Mutating a minibinder against S-ribosylhomocysteine lyase

The target is S-ribosylhomocysteine lyase from Eubacteriales.

Target sequence: MKKVENFDFDIKKVKAPFIRKSCIYEGANGDKISKFDIRFLQPNKEEFSIEAMNALEHHFNYCIREELDGVIEISPMECRTGFYLSTWGDKDSIEIKAAVEAVLRNLLISDSIPEGNSVECNNYEESSLLGMRECAENAISKGFSLNIYGE

Starting binder sequence: MTLKSYLRLFILVLKSLKKNSNDKDFHKKVNKAIAEVEEILKEHDKEDGKEFKKEFKEARKEVKKFYKEYRKMVREYIRRLRRRRERN

In silico complex, binder last:
């Protein structure tokens, strides 16, 4: 499998949160894979806690495939500012933004009611869930830009 | 997490839907929904009243309705975008 397009960027100039296509791979039979940066936090200034990052990764793994076809993998960035998403096909960043924001909006509004009838299955520690929700709130409040330099 | 905190999240989500649409009729409907949720927050000091819990459940239903409508609009937009790419 060969990388046939690479979309460079200047990490010092980006304005998080943003979604960008980073590259396209093509197989021997013409099948394409596209890779995206889902950047929540400003590089070299902010980072997830490890707990929030792990909770977000887990949540995306459960939810993203209901919103987006052909998802191969979501993995955390080493800098803890976002995630890589790989998918079959040459998808538009608009479609990725719609799917990612849907996952996060669902997280914010889909919980069971707290009157003691909340969902019994808690897959997260309470502090991890709070951290994850704060990250989702911040990202949804600002919106993921497709213009990565804030212009 | 408190019921009032969920109402504030509902407002946050509703506001975010406007950022991705230029449809003025949709904006008017969303603004009305926001104002209704904001009124619930102003009318109730405590979260344990029967009337507050009734209004909370109504607000949640309305937010989910707007969210489903928004999702339909987005799917239609994505379908149109895919057709344009296929023609090029």
């Amino acid at each position: 499998m060969k990388k046939v397009e690479n979309f460079d960027f200047d990490i010092k100039k980006v304005k998080a949160p943003f979604i960008r296509k980073s590259c396209i791979y093509e197989g021997a039979n013409g099948d394409k894979i596209s890779k995206f940066d889902i950047r929540f936090l400003q590089p070299n200034k902010e980072e997830f806690s490890i707990e929030a990052m792990n909770a977000l990764e887990h949540h995306f793994n459960y939810c993203i495939r209901e919103e987006l076809d052909g998802v191969i993998e979501i993995s955390p960035m080493e800098c803890r500012t976002g995630f890589y998403l790989s998918t079959w096909g040459d998808k538009d960043s608009i479609e990725i933004k719609a799917a990612v924001e849907a996952v996060l909006r669902n997280l914010l509004i889909s919980d069971s009611i707290p009157e003691g009838n909340s969902v019994e299955c808690n897959n997260y520690e309470e502090s991890s869930l709070l951290g994850m929700r704060e990250c989702a709130e911040n990202a949804i409040s600002k919106g993921f830009s497709l213009n990565i330099y804030g212009e | 997490m408190t019921l009032k905190s969920y109402l504030r999240l509902f407002i946050l989500v509703l506001k975010s839907l406007k950022k991705n649409s230029n449809d003025k009729d949709f904006h008017k409907k969303v603004n009305k929904a926001i104002a209704e949720v904001e009124e619930i927050l102003k009318e109730h000091d405590k979260e344990d009243g029967k009337e507050f819990k009734k209004e909370f459940k109504e607000a949640r239903k309305e937010v989910k309705k707007f969210y489903k409508e928004y999702r339909k609009m987005v799917r239609e937009y994505i379908r149109r975008l895919r057709r344009r790419r296929e023609r090029n």

All structures and effects on binding described here are computed predictions, not laboratory measurements.

The first design puts arginine in place of Lys53, a residue in the binder's third helix with no lasting contact with the target. When it comes to this mutation, predicted binding stays where it was. Arginine keeps the positive charge and finds no steady partner either, so the starting binder remains the parent, the best design so far.

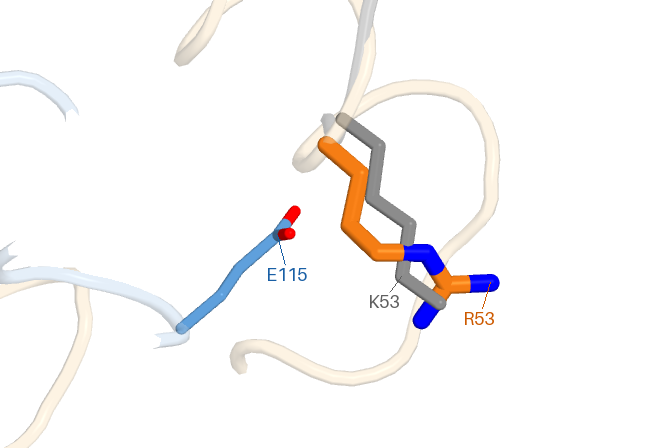
Arginine in place of Lys53 with target Glu115, showing the old side chain in gray, the new one in orange and the target in blue. Dashes in these pictures mark polar contacts in a single prediction; the description keeps to bonds found in a majority of the models.

Farther along the third helix, leucine replaces Tyr77, which rests against target Ile94. Compared with the parent, the computed result is better. Leucine only grazes Ile94, while binder Leu9 gains contact with target Leu108 and binder Asn20 loses a hydrogen bond to target Glu101. These contacts do not readily explain the gain. The design becomes the parent.

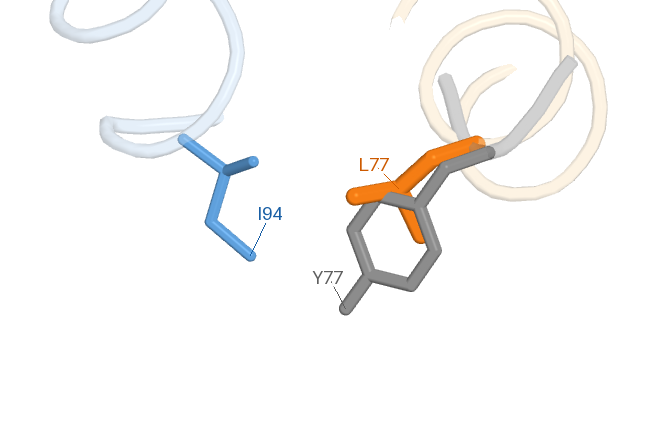
Leucine in place of Tyr77, with target Ile94.

The next design has leucine in place of Ile11, glutamine in place of Tyr67 and phenylalanine in place of Tyr70. Ile11, in the first helix, has no regular partner, and Tyr70 brushes target Arg105. Tyr67 lies against target Arg105, Asn106 and Ile109, hydrogen bonding to Asn106 and the backbone of Ala102. As for this combination, the binder is predicted to end up binding far worse. No reliable binding arrangement emerges, and no single mutation can be blamed. The parent is kept.

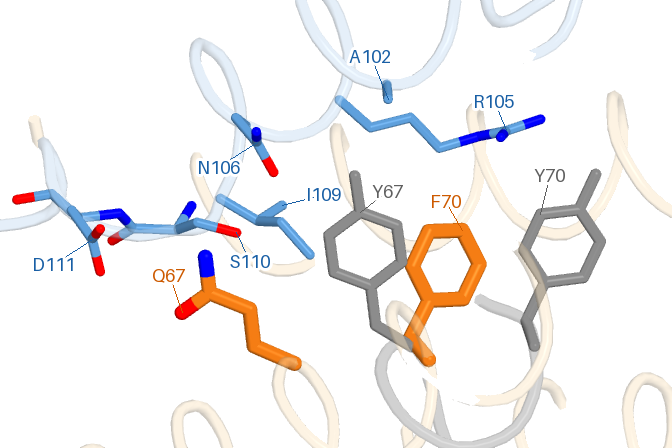
Glutamine in place of Tyr67 and phenylalanine in place of Tyr70, overlaid on the parent's pose, with target Ala102, Arg105, Asn106 and Ile109.

Arginine now replaces Lys57, glutamate replaces Lys64 and alanine replaces Leu77. Lys57 lies against target Glu115, Lys64 skims target Ile109 and Asp111, and Leu77 grazes target Ile94. The modelled complex holds together much less tightly than the parent's. Arg57 forms a salt bridge with Glu115, Glu64 still skims Ile109, and Ala77 has no steady contact. Placing a negative charge near Asp111 may be costly, as may shortening residue 77. None is retained.

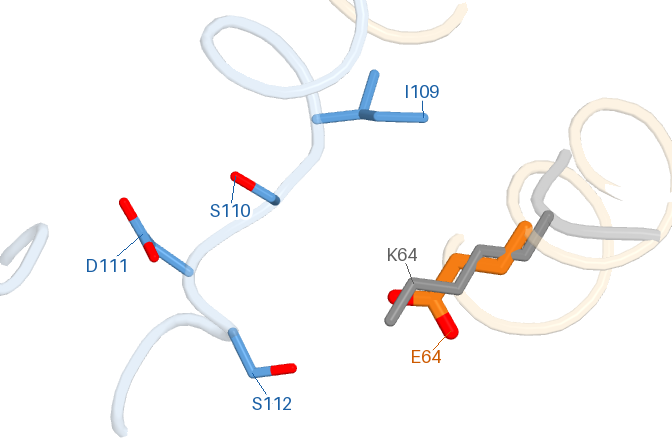
Glutamate in place of Lys64, with target Ile109, Ser110, Asp111 and Ser112.

Another design carries tryptophan in place of Tyr6, tyrosine in place of Leu12 and asparagine in place of Arg71. Tyr6 touches target Ile113 and hydrogen bonds to Arg133, Leu12 sits against target Glu137 and Ile140, and Arg71 pairs with target Glu67. In this variant, the binder's predicted hold is far weaker. Its placement is too uncertain to read contacts from, though the larger rings might crowd the first helix against the target. The parent stands.

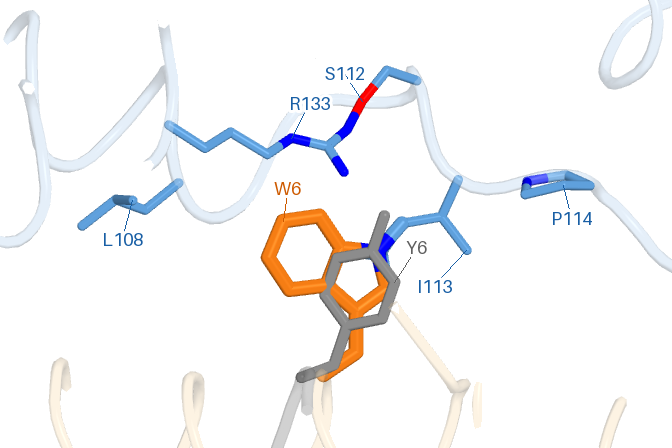
Tryptophan in place of Tyr6, with target Leu108, Ser112, Ile113, Pro114 and Arg133.

In the third helix, glutamine replaces Tyr67, methionine replaces Arg71 and lysine replaces Arg75. Tyr67 spans the target surface from Ala102 to Ile109, Arg71 has its salt bridge with target Glu67, and Arg75 has no stable contact. With the parent as the baseline, these mutations raise predicted affinity. Gln67 keeps the hydrogen bond to the Ala102 backbone, adds one to Arg105 and nestles against both residues. Met71 covers target Ala98 and Ala102, while Lys75 stays free. A flexible, nonpolar methionine plausibly suits the small alanines, although this comparison cannot divide the credit. All three mutations pass into the new parent.

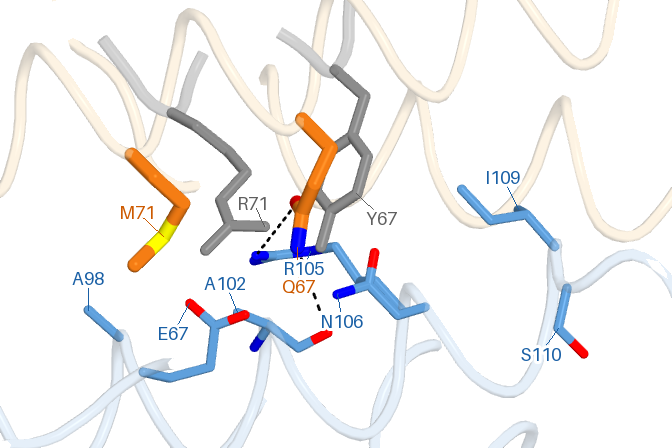
Glutamine in place of Tyr67 and methionine in place of Arg71, with target Glu67, Ala98, Ala102 and Arg105.

The following design has isoleucine in place of Leu9, glutamine in place of Leu12 and tyrosine in place of Gln67. Leu9 contacts target Leu108 and Glu137, Leu12 contacts target Glu137, Ile140 and Ser141, and Gln67 bonds to target Ala102 and Arg105. With these mutations, predicted binding gets much worse. Ile9 keeps the same partners, Gln12 trades its packing for a hydrogen bond to Ser141, and Tyr67 lacks the hydrogen bond to Arg105. Either loss could matter, and the parent is unchanged.

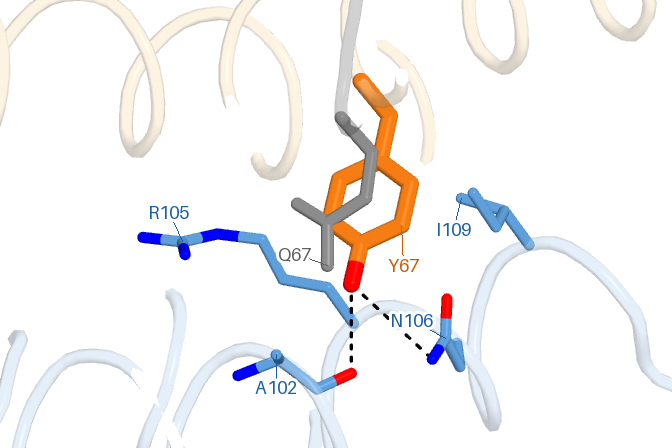
Tyrosine in place of Gln67, with target Ala102, Arg105, Asn106 and Ile109.

Next, tryptophan replaces Tyr6, glutamine replaces Asn20 and glutamate replaces Arg60. In this parent, Tyr6 and Asn20 hydrogen bond to target Ser112 and Lys97, respectively, and Arg60 forms a salt bridge with target Asp111. Against the parent, the computed outcome is far worse. The binder shifts on the target: Trp6 skims Ile109 and Asp111, Gln20 bonds to Arg105, and Glu60 rests on Ile109. Reversing the charge facing Asp111 is a plausible but untested cause. The design is set aside.

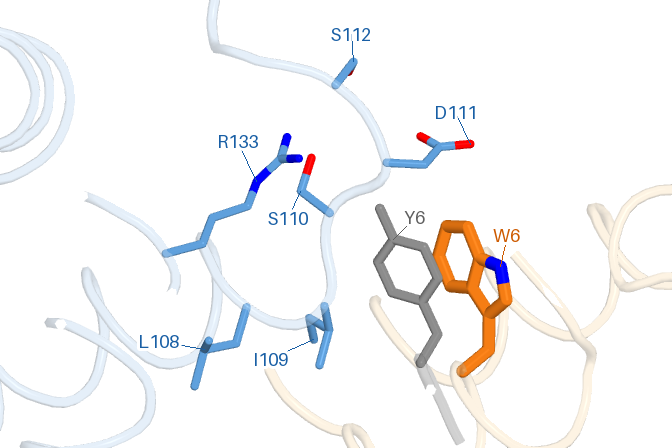
Tryptophan in place of Tyr6, with target Ile109, Asp111 and Ser112.

A single mutation puts glutamine in place of Leu17, which lies along target Arg105 from the first helix. As for glutamine here, the binder is expected to bind far worse, and it no longer settles into a dependable position. Arginine has a hydrocarbon stem beneath its charged tip, and leucine probably covers that stem in a way a polar amide cannot. Leu17 stays.

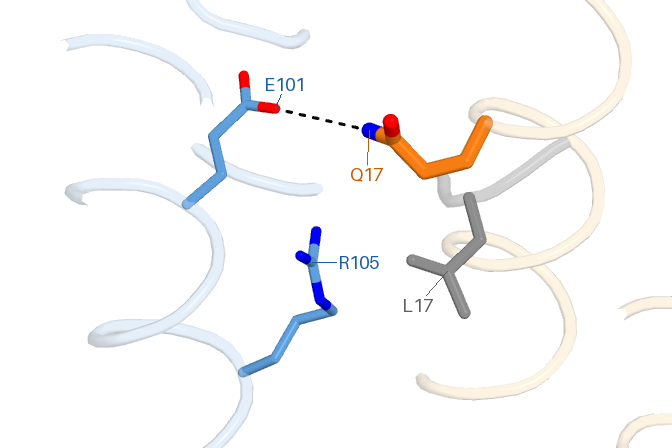
Glutamine in place of Leu17, with target Glu101 and Arg105.

Near the end of the third helix, methionine replaces Leu81, which makes only glancing contact with target Ile94. The complex with this variant is predicted to be about as tight as the parent's. Methionine settles against target Asp92 and Ile94, but extra contact at this edge apparently adds little. Leucine is retained.

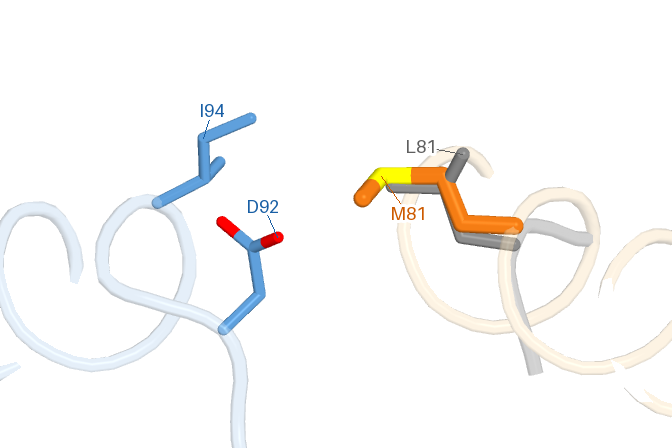
Methionine in place of Leu81, with target Asp92 and Ile94.

Tyrosine in place of Gln67 is now tested alone, changing the residue that hydrogen bonds to target Arg105 and the Ala102 backbone. In this variant, the modelled hold on the target is much weaker. Tyrosine keeps the backbone bond but bonds to Asn106 instead of Arg105. Binder Lys64 also loses target Ile109, and binder Met71 loses target Ala98, suggesting that the ring disturbs its neighbors' fit. This isolates a preference for glutamine in this parent, even though glutamine appeared earlier in a poorly performing combination. Gln67 stays.

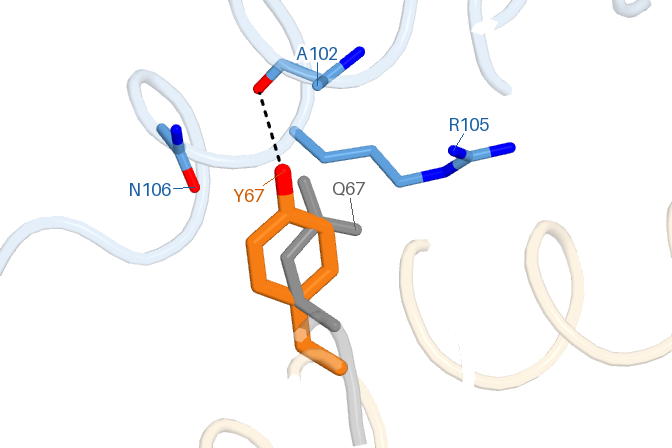
Tyrosine in place of Gln67, with target Ala102, Arg105 and Asn106.

Histidine then replaces Asn20, the first-helix residue that hydrogen bonds to target Lys97. Taking the parent as the baseline, this mutation lowers predicted affinity. Histidine preserves the bond, but binder Lys19 and Arg85 lose theirs to the backbone of target Lys142 and Asp90, respectively. A larger side chain here may unsettle the fit elsewhere. Asparagine is kept.

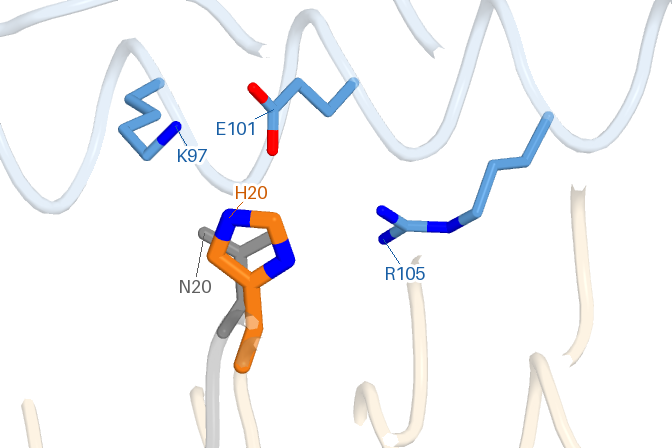
Histidine in place of Asn20, with target Lys97, Glu101 and Arg105.

The next design puts arginine in place of Tyr70, which lightly touches target Arg105. When it comes to this exchange, computed binding gets worse. Arg70 finds no steady partner, and binder Gln67 loses its backbone bond to target Ala102, while Met71 slips from that alanine to Ala99. Tyrosine may help seat its neighbors despite making little contact itself, and it remains in the parent.

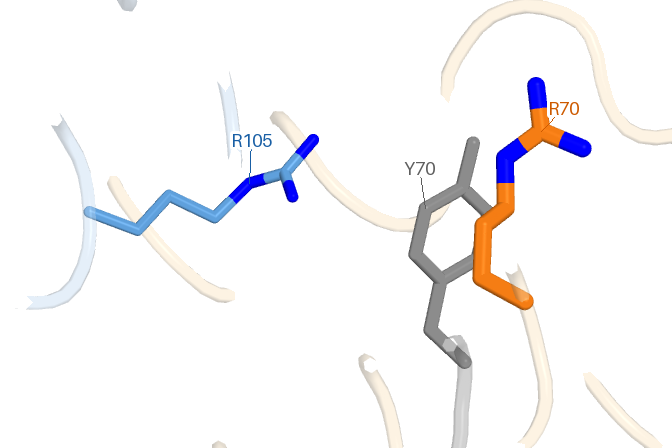
Arginine in place of Tyr70, with target Arg105.

In the first helix, tyrosine replaces Leu9, which rests on target Leu108 and Glu137. Relative to the parent, the predicted result is equivalent. The ring keeps both contacts and reaches target Arg133, suggesting room for a larger side chain but little reward for it. The parent keeps leucine.

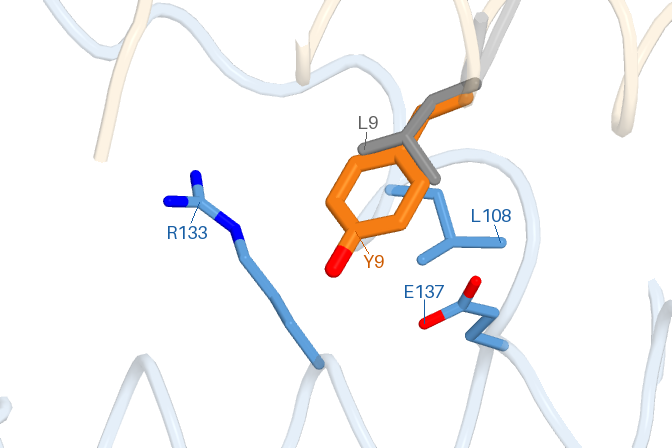
Tyrosine in place of Leu9, with target Leu108, Arg133 and Glu137.

Threonine is also tried in place of Leu9, against the same target Leu108 and Glu137. As for this smaller, polar residue, the binder is predicted to bind about as well as before. Threonine touches both partners and hydrogen bonds to Glu137, a bond that may merely replace one made with water. The mutation is not carried forward.

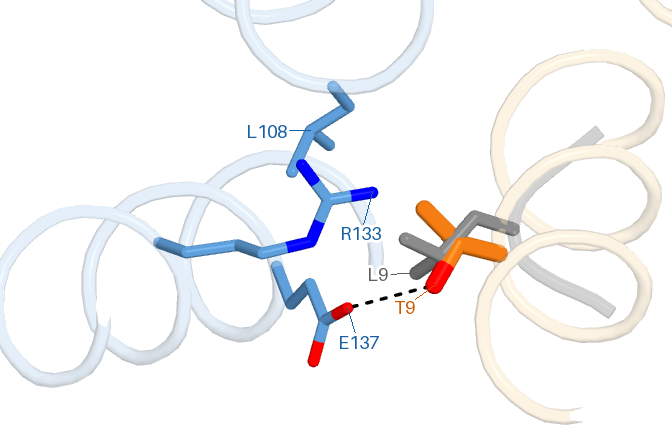
Threonine in place of Leu9, with target Leu108, Arg133 and Glu137.

A further design has asparagine in place of Lys15, alanine in place of Gln67 and histidine in place of Tyr70. Lys15 has no lasting partner, Gln67 bonds to target Ala102 and Arg105, and Tyr70 brushes that arginine. The complex is predicted to be far less tight than the parent's, with no well-defined arrangement. Alanine cannot supply glutamine's side-chain hydrogen bonds, though the other mutations may contribute. The parent stands.

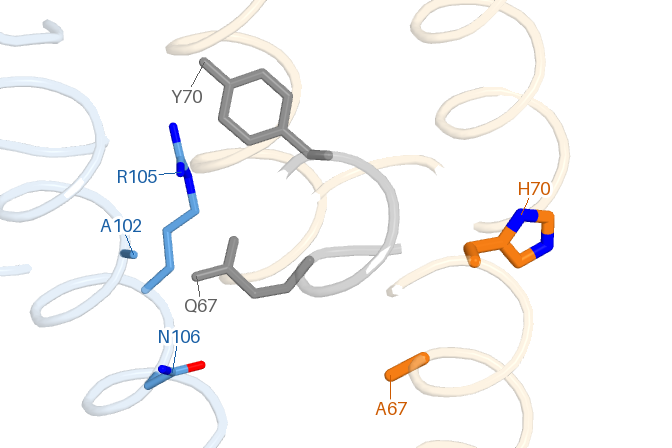
Alanine in place of Gln67 and histidine in place of Tyr70, overlaid on the parent's pose, with target Ala102, Arg105 and Asn106.

Isoleucine now replaces Tyr6, aspartate replaces Ser16 and alanine replaces Gln67. Tyr6 hydrogen bonds to target Ser112, while Ser16 and Gln67 both bond to target Arg105. In this variant, the computed hold is far weaker, and the binder's position is uncertain. Aspartate could in principle pair with arginine, but altering both hydrogen-bonding partners of Arg105 may be too disruptive. None of these mutations is kept.

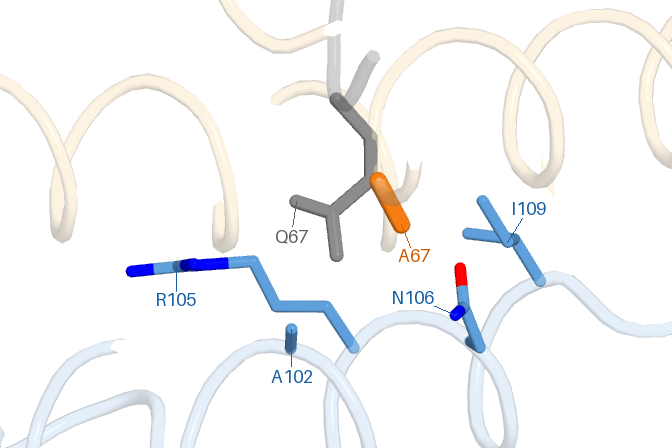
Alanine in place of Gln67, overlaid on the parent's pose, with target Ala102, Arg105, Asn106 and Ile109.

Methionine is put in place of Leu9, the neighbor of target Leu108 and Glu137. Set against the parent, this mutation keeps predicted affinity at baseline. Methionine makes the same contacts, as tyrosine and threonine do, so the position appears tolerant of size and polarity. The parent is retained.

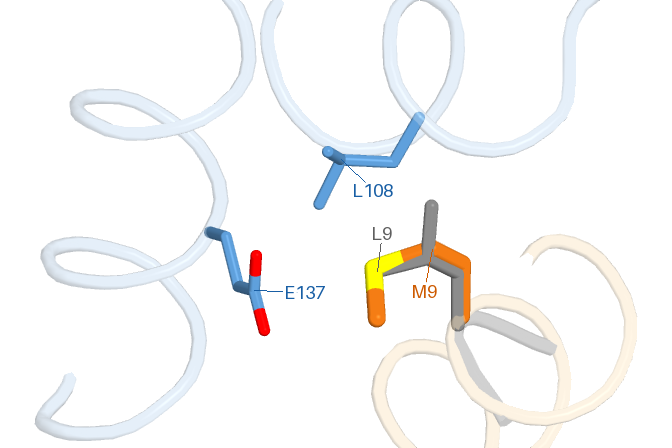
Methionine in place of Leu9, with target Leu108 and Glu137.

The best design overall carries Gln67, Met71, Lys75 and Leu77. It is predicted to bind better than the starting binder, with a confidently modelled interface.

Final binder sequence: MTLKSYLRLFILVLKSLKKNSNDKDFHKKVNKAIAEVEEILKEHDKEDGKEFKKEFKEARKEVKKFQKEYMKMVKELIRRLRRRRERN

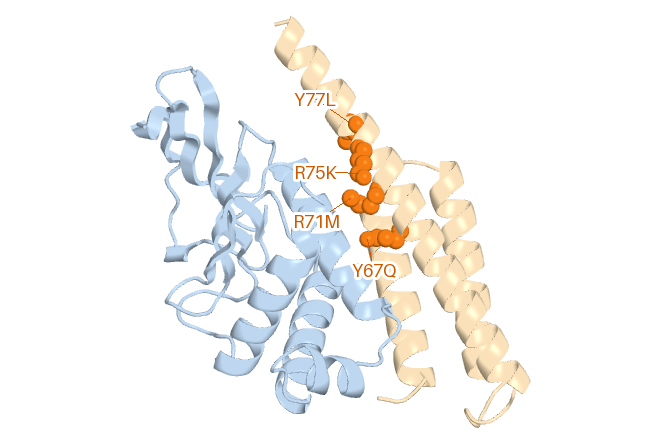
The final complex, with the target in pale blue, the binder in pale orange and the side chains that differ from the start as orange spheres.

The predictions favor a binder whose first and third helices surround target Arg105 with both nonpolar and hydrogen-bonding side chains. Binder Val13 and Leu17 lie against it, while Ser16 and Gln67 bond to it. Single mutations most strongly support leucine over glutamine at 17 and glutamine over tyrosine at 67. They also favor compact Asn20 facing target Lys97, Tyr70 over arginine, and Leu77 over tyrosine.

Other features belong to the favored design without being tested alone. Nonpolar Phe10 and Val63 meet target Ile109, Leu12 meets Ile140, and Met71 and Val74 meet Ala98. Binder Arg60, Arg82 and Arg85 supply positive charges for target Asp111, Glu95 and Asp90, respectively. Combinations containing glutamate at binder position 60 or 64, tryptophan at 6 or alanine at 67 all have much weaker predicted binding and call for caution. Binder positions 9, 53 and 81 accept the single substitutions tried without a predicted gain, so added contact alone is a poor guide to improvement.